Q: The target is a Mur ligase C-terminal domain-containing protein from Sphingomonadales: MLRHQGAVHVPEAAMRAAADWAHWPARMQRLGDGPLRARLPEGSDLWLDGAHNPNAAQPVARALRTLARGRPVTLVIGMLANKEADAVLRILAPSVHRLVAVPVPGHAHHAPDALATIGRDLGLAVETAPTIPAALDRVDAARLVLIAGSLYLAGEVLALNDEVPD

The starting minibinder is: SEKEEKKKKLLAAIPYIIRYILDYFEILEEVKKNGGDDEAAEKIIEVIKDLIEELIDAIKEFKKLQ

Predicted starting complex, target first:
């Protein structure tokens, strides 16, 4: 099949589309049925992405707007101490309605209260929770939930959802 | 018991990181095939480098628990 691109002129939409090709998709993982998903109200979706730096957060922010389908978005986030928490949260905040900050057990991490302060300064509704299950228990209405900010937190989530054998 | 739980979490994290790296190599290839911006490719490469560093750290941590 032959295409008629580039011979005469490129429409403004095609020029904008070429600029949009500089963006790339998120590699988010949807969690299915399991101990963590069971804590959420019916109609909620639970997603996982270990995004921990500004460049990885950009496609996640874009994906959240599409995946939410008009529902409120809750971000559950824990971040290692050496990561740029302010930059990551600034990128995600426009796509998020509520933030629940959690620790990353076993690793040096940003204190949950410090992450909550950043989120509050960005205009988010904020909470802290001592664990991933406790953070999920805070969700009281159907929504999209994303767990993000650390690859080690992702490992914890997968272990808690019975992804690793005893 | 705490040591065993940490090993279990790392055994889940390491394959997740590897998949993330592989997915980002595929993304890099797609960006280049679609006439991708060199700046976008550079940002994707920086994510891959960061993921590799995280993988190395996770493997080192797992070995300490052996």
């Amino acid at each position: 099949m032959l295409r008629h691109q580039g011979a005469v002129h490129v429409p403004e939409a095609a020029m904008r589309a070429a600029a949009d090709w500089a963006h790339w998709p998120a590699r988010m993982q949807r969690l299915g049925d399991g101990p963590l998903r069971a804590r959420l109200p019916e109609g909620s979706d639970l997603w996982l992405d270990g995004a921990h730096n500004p460049n990885a957060a950009q496609p996640v922010a874009r994906a959240l707007r599409t995946l939410a389908r008009g529902r409120p978005v809750t971000l559950v986030i824990g971040m290692l101490a050496n990561k740029e928490a302010d930059a990551v949260l600034r990128i995600l905040a426009p796509s998020v309605h509520r933030l629940v900050a959690v620790p990353v057990p076993g690793h040096a991490h940003h204190a949950p209260d410090a992450l909550a302060t950043i989120g509050r300064d960005l205009g988010l509704a904020v909470e802290t929770a001592p664990t991933i299950p406790a953070a999920l228990d805070r969700v009281d209405a159907a929504r999209l939930v994303l767990i993000a900010g650390s690859l080690y937190l992702a490992g914890e989530v997968l272990a808690l959802n019975d992804e690793v054998p005893d | 018991s705490e040591k065993e739980e940490k090993k279990k979490k790392l055994l889940a994290a390491i394959p997740y990181i590897i998949r993330y790296i592989l997915d980002y190599f595929e993304i890099l290839e797609e960006v280049k095939k679609n006439g991708g911006d060199d700046e976008a490719a550079e940002k994707i490469i920086e994510v891959i480098k960061d993921l590799i560093e995280e993988l190395i750290d996770a493997i080192k941590e797992f070995k300490k628990l052996q």

A: All structures and effects described here are a model's predictions, plausible but unverified by measurement.

Q: Does the A12L/I17V/I27V design lose affinity for the target?

A: Yes, much of its predicted affinity. On the binder's first helix, L12 trades the target's G155 and V164 for L158, A159 and P165. V17 still meets target L151, but the shorter V27 keeps target W24 while losing P25. Trimming these hydrophobic side chains may loosen the fit, though no edit is isolated.

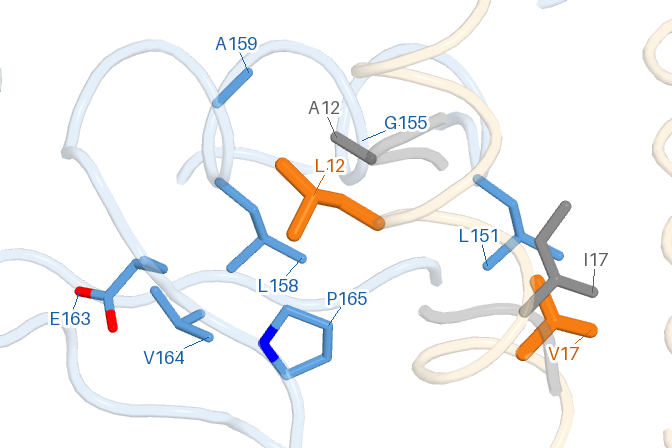
A12L and I17V near target L151, L158 and A159, with old side chains gray, new ones orange and target residues blue. Only one of the repeated predictions is pictured each time, with dashes for its possible hydrogen bonds; the text counts only contacts that most of the models share.

Q: What's K9E/Y16F/E54D likely to do to binding?

A: Likely diminish it greatly. E9 puts a negative charge beside the target's E156. F16 retains the hydrophobic contacts with target L151, A154 and L158, but lacks the hydroxyl that bonded to the G50 backbone. D54, on the second helix, preserves the salt bridge to target K83, making the other edits likelier culprits.

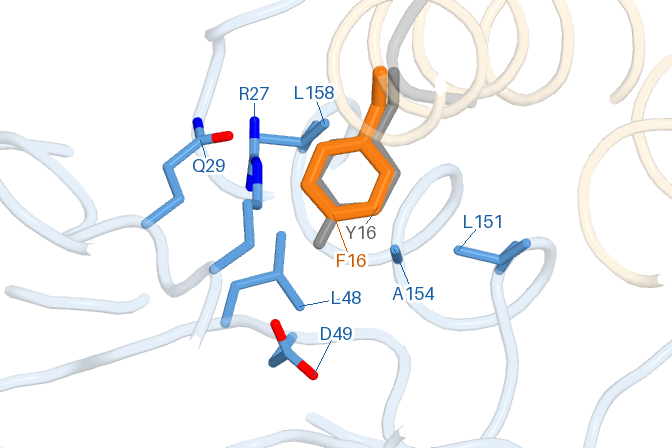
Y16F among target L151, A154 and L158.

Q: What's the verdict on K8E/A12G/Y16Q?

A: Unfavourable, with far weaker predicted binding. The model cannot place this design reliably, so its contacts are unknown. Losing the aromatic ring at 16 and putting flexible glycine in a helix could both contribute.

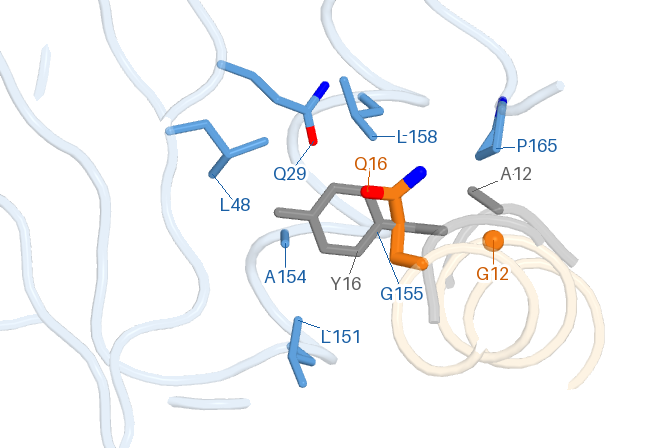
Y16Q and A12G near target L151, G155 and L158.

Q: Would K8G/K43R/E61M hurt how this binder sticks to the target?

A: No, likely no real effect. Position 8 had little contact to lose, and R43 lies against target W24 and N55 as lysine did. M61 gives up a hydrogen bond to target H107 but still touches it and adds Y152, perhaps an even trade. The start remains the working design.

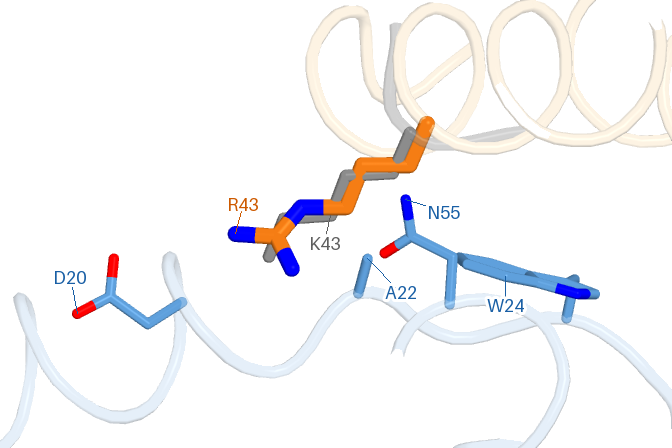
K43R beside target W24 and N55.

Q: Does K9R/D37F/I44L lose affinity?

A: Yes, the predicted loss is large. R9 and L44 keep their target partners, E156 and W24, and F37, in the binder's loop, gains target M15 and A18. However, binder Y24 comes away from target W24 and R27, which may outweigh that gain.

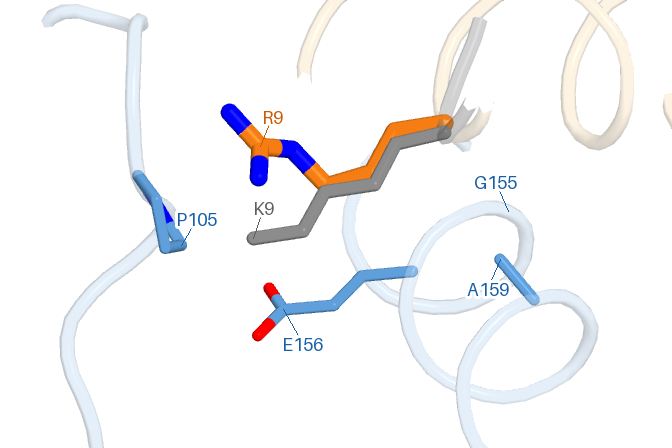
K9R near target E156.

Q: What's A12S/E46R/D50L/D57N likely to do?

A: Likely weaken binding severely. No dependable pose emerges. Leucine cannot make D50's hydrogen bond to target N53, and serine adds polarity beside target V164, but these explanations are tentative.

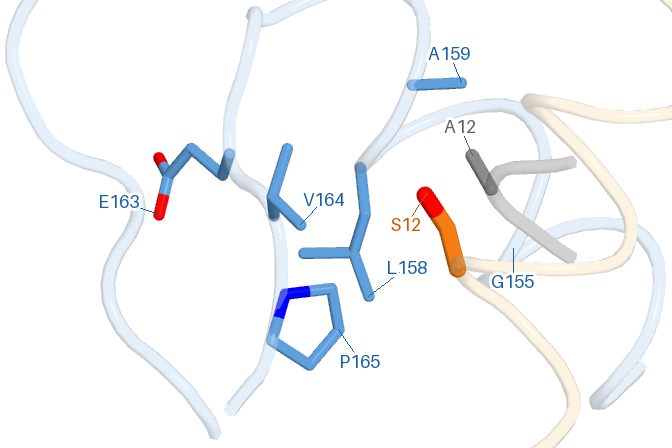
A12S near target G155 and V164.

Q: What's the verdict on K8L/L11F/Y16F?

A: Unfavourable: predicted binding is weaker. F11 gains contact with target V164, while L8 finds no lasting partner. F16 again forfeits the bond to target G50, and binder Y24 and E61 also lose hydrogen bonds. The recurrence suggests that Y16's hydroxyl helps seat the helix.

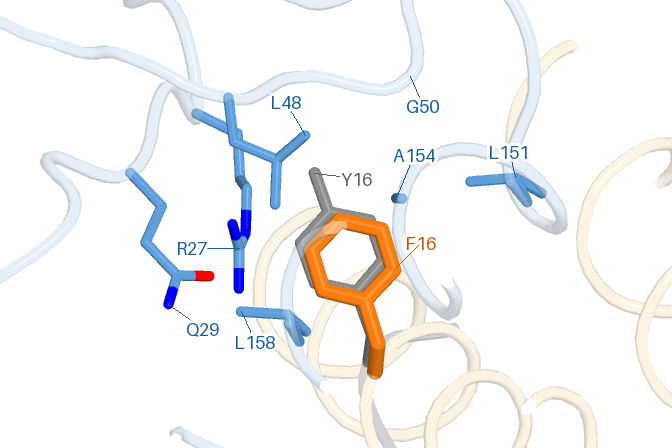
Y16F near target G50, L151 and L158.

Q: Would L10N/A12G/A13L/Y16A hurt binding?

A: Yes, it's predicted to hurt badly, and the binder's placement becomes uncertain. The edits remove hydrophobic side chains that met target Y152, L151 and L158, while adding bulk at 13, where there may be little room.

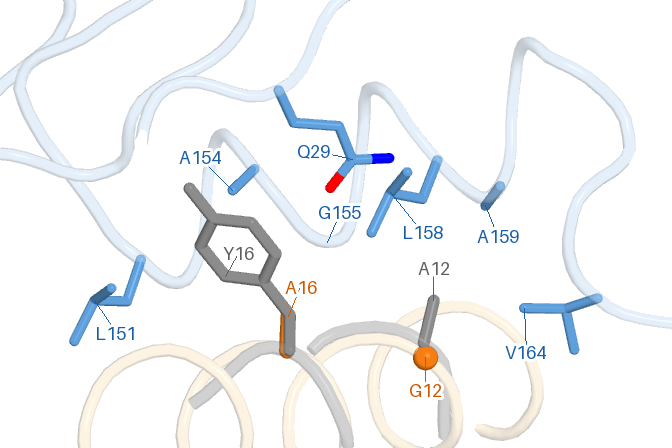
Y16A and A12G laid onto the earlier design's pose, near target L151, G155 and L158.

Q: Does K8R/K43S/E61S lose affinity?

A: Yes, predicted affinity drops sharply. R8 makes no consistent contact, S43 keeps target W24 but loses N55, and S61 no longer reaches H107. Since longer replacements at 43 and 61 were tolerated, serine may be too short.

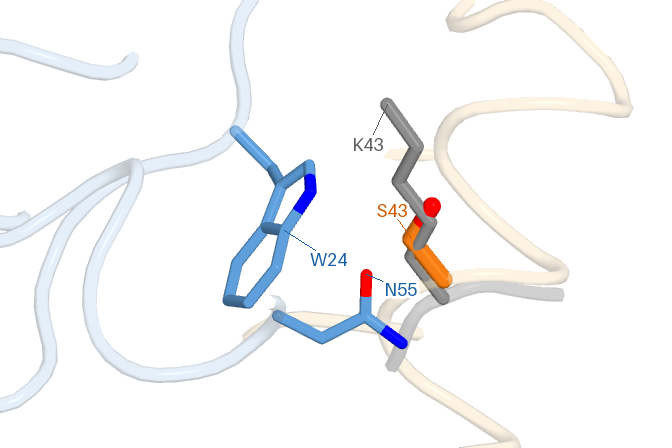
K43S beside target W24 and N55.

Q: What's Y16A/I27L/N34K likely to do?

A: Likely reduce binding a great deal. A16 only grazes target L158, and L27 loses target P25, although K34 gains W21. The binder's Y20, D23 and Y24 all lose polar interactions, suggesting that the first helix has shifted.

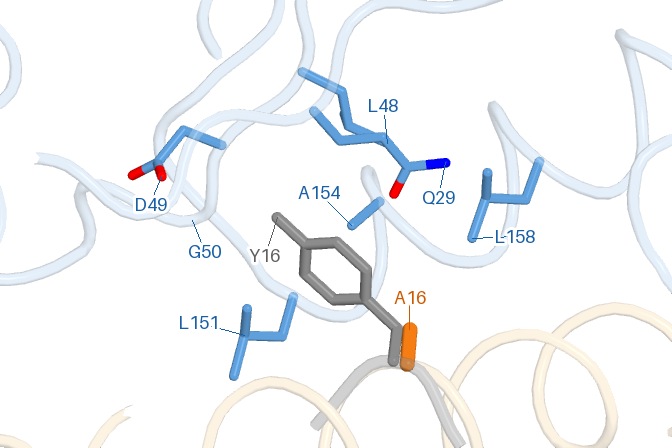
Y16A near target G50, L151 and L158.

Q: What's the verdict on A13I/N34S/E46M?

A: Unfavourable, with weaker binding expected. I13 presses against target Y152 and G155, S34 makes a backbone hydrogen bond with target W21, and M46 stays peripheral. But binder L10 loses Y152, A12 loses G155, and Y16 loses its bond to G50. Isoleucine may be wedging the helix away.

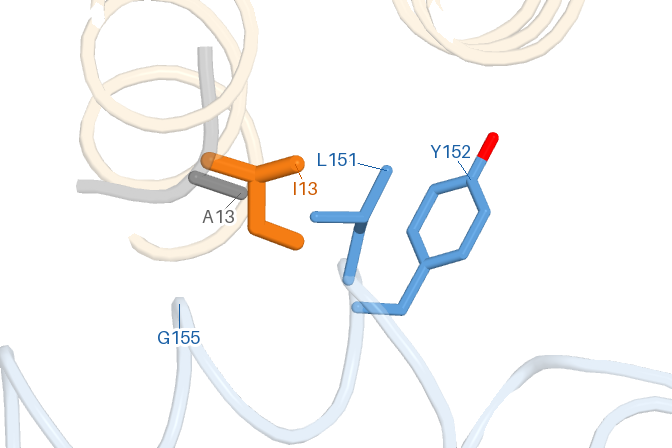
A13I facing target L151, Y152 and G155.

Q: Would K9A/A58I/K64A hurt binding?

A: No, it's predicted to help, and this becomes the working design. A9 still touches target E156, and position 64 remains off the interface. I58 loses a backbone hydrogen bond to target Y152 but offers that residue a larger hydrophobic surface. That could explain the gain, though the edits aren't separated.

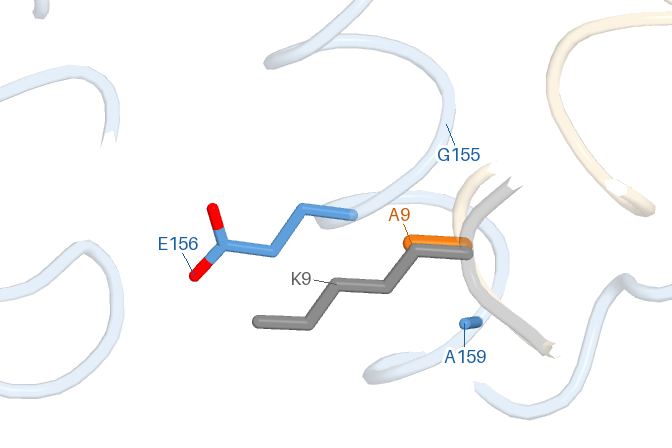
K9A near target G155, E156 and A159.

Q: Does adding K8R/A12L/P15Q/E61D cost affinity?

A: No, predicted affinity rises, and these edits are carried forward too. R8 forms a salt bridge with target D162 and a hydrogen bond to the A159 backbone. L12 adds target L158 and A159 while keeping G155 and V164. Q15 stays against target P165 and may suit a helix better than proline. D61 lets go of target H107 but keeps a hydrogen bond to Y152. K8R and A12L each appeared in poorer designs, so the accompanying edits seem to matter.

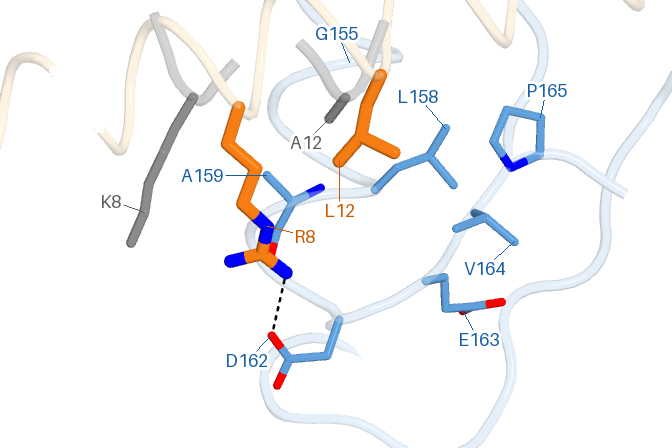
A12L and K8R near target L158, A159, D162 and V164.

Q: What's L10S/A13V/Y24L likely to do?

A: Likely leave binding far weaker than the working design's. S10 loses target Y152, and L24 loses target W24. V13 gains contact with target L151, A154 and G155, but binder L12 and Y16 lose some of theirs, again suggesting crowding at 13.

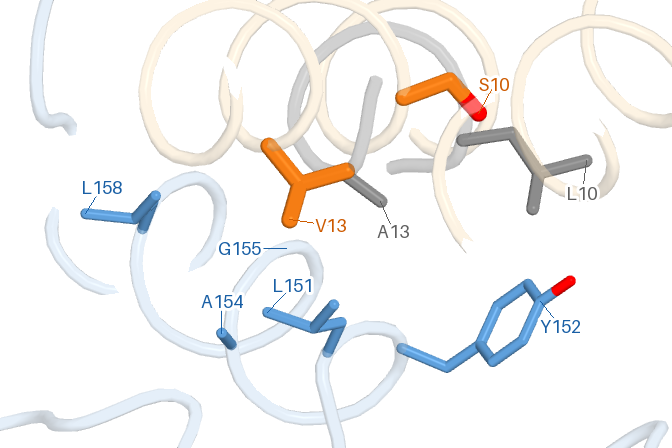
A13V and L10S near target L151, Y152 and G155.

Q: What's the verdict on L10I/Y16H/R19I/D61E?

A: Unfavourable, by a wide predicted margin. Of tyrosine's many target partners, H16 retains only L158, and the bond to G50 is gone. I10 misses target Y152, E61 switches from Y152 to H107, and I19 remains marginal. The emptied site around 16 is a plausible main cause.

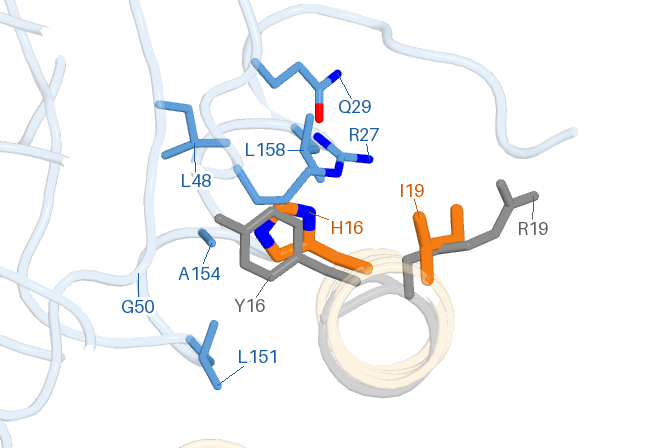
Y16H and R19I near target R27, G50 and L158.

Q: Would I17T/D23N/Y24R hurt binding?

A: No, it should help, according to the model, and it becomes the working design. T17 still meets target L151. N23 gives up the salt bridge to target R27 but stays in contact. R24 exchanges a hydrogen bond to target W24 for one to the P25 backbone, and lies along R27. Elsewhere, binder K43 gains a hydrogen bond to target Q58, while binder R8 loses its bond to A159. These trades don't clearly explain the improvement.

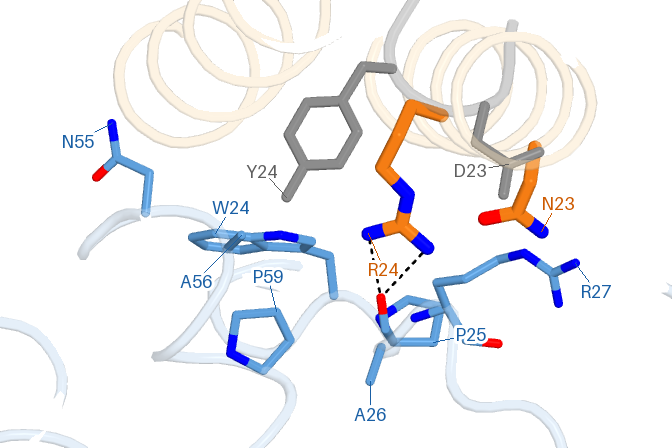
Y24R and D23N near target W24, P25 and R27.

Q: Which design is best overall?

A: The one combining K9A/A58I/K64A, K8R/A12L/P15Q/E61D and I17T/D23N/Y24R. It has a confidently modelled interface and is predicted to bind far better than the start: SEKEEKKRALLLAIQYTIRYILNRFEILEEVKKNGGDDEAAEKIIEVIKDLIEELIDIIKDFKALQ

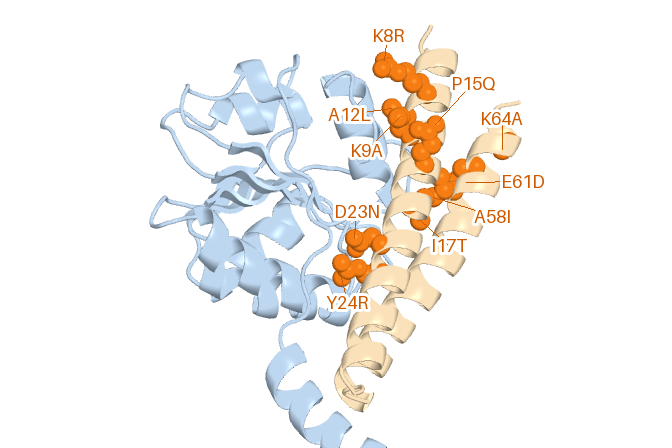
The final complex, with the target pale blue, the binder pale orange and side chains that differ from the start as orange spheres.

Q: What does this target want from a binder?

A: The predictions favour tyrosine at binder position 16, with its ring among target L151, A154 and L158 and its hydroxyl bonded to the G50 backbone. Every design replacing it fares worse, though always with other edits present. Around it, they favour hydrophobic side chains: L10 and I58 against target Y152, L51 against L151, and, in the right context, L12 against L158 and V164. Binder I27, A40 and I44 cover target W24, helped by a long side chain at 43.

The favoured polar links join binder Y20 to target D49, R24 to the P25 backbone, D50 to N53, E54 to K83 and D61 to Y152. The predictions argue against anything larger than alanine at 13, glycine or serine at 12, replacing L10 or I27, and negative charge at 9 beside target E156. Because the edits come in groups, these preferences are inferences about individual positions.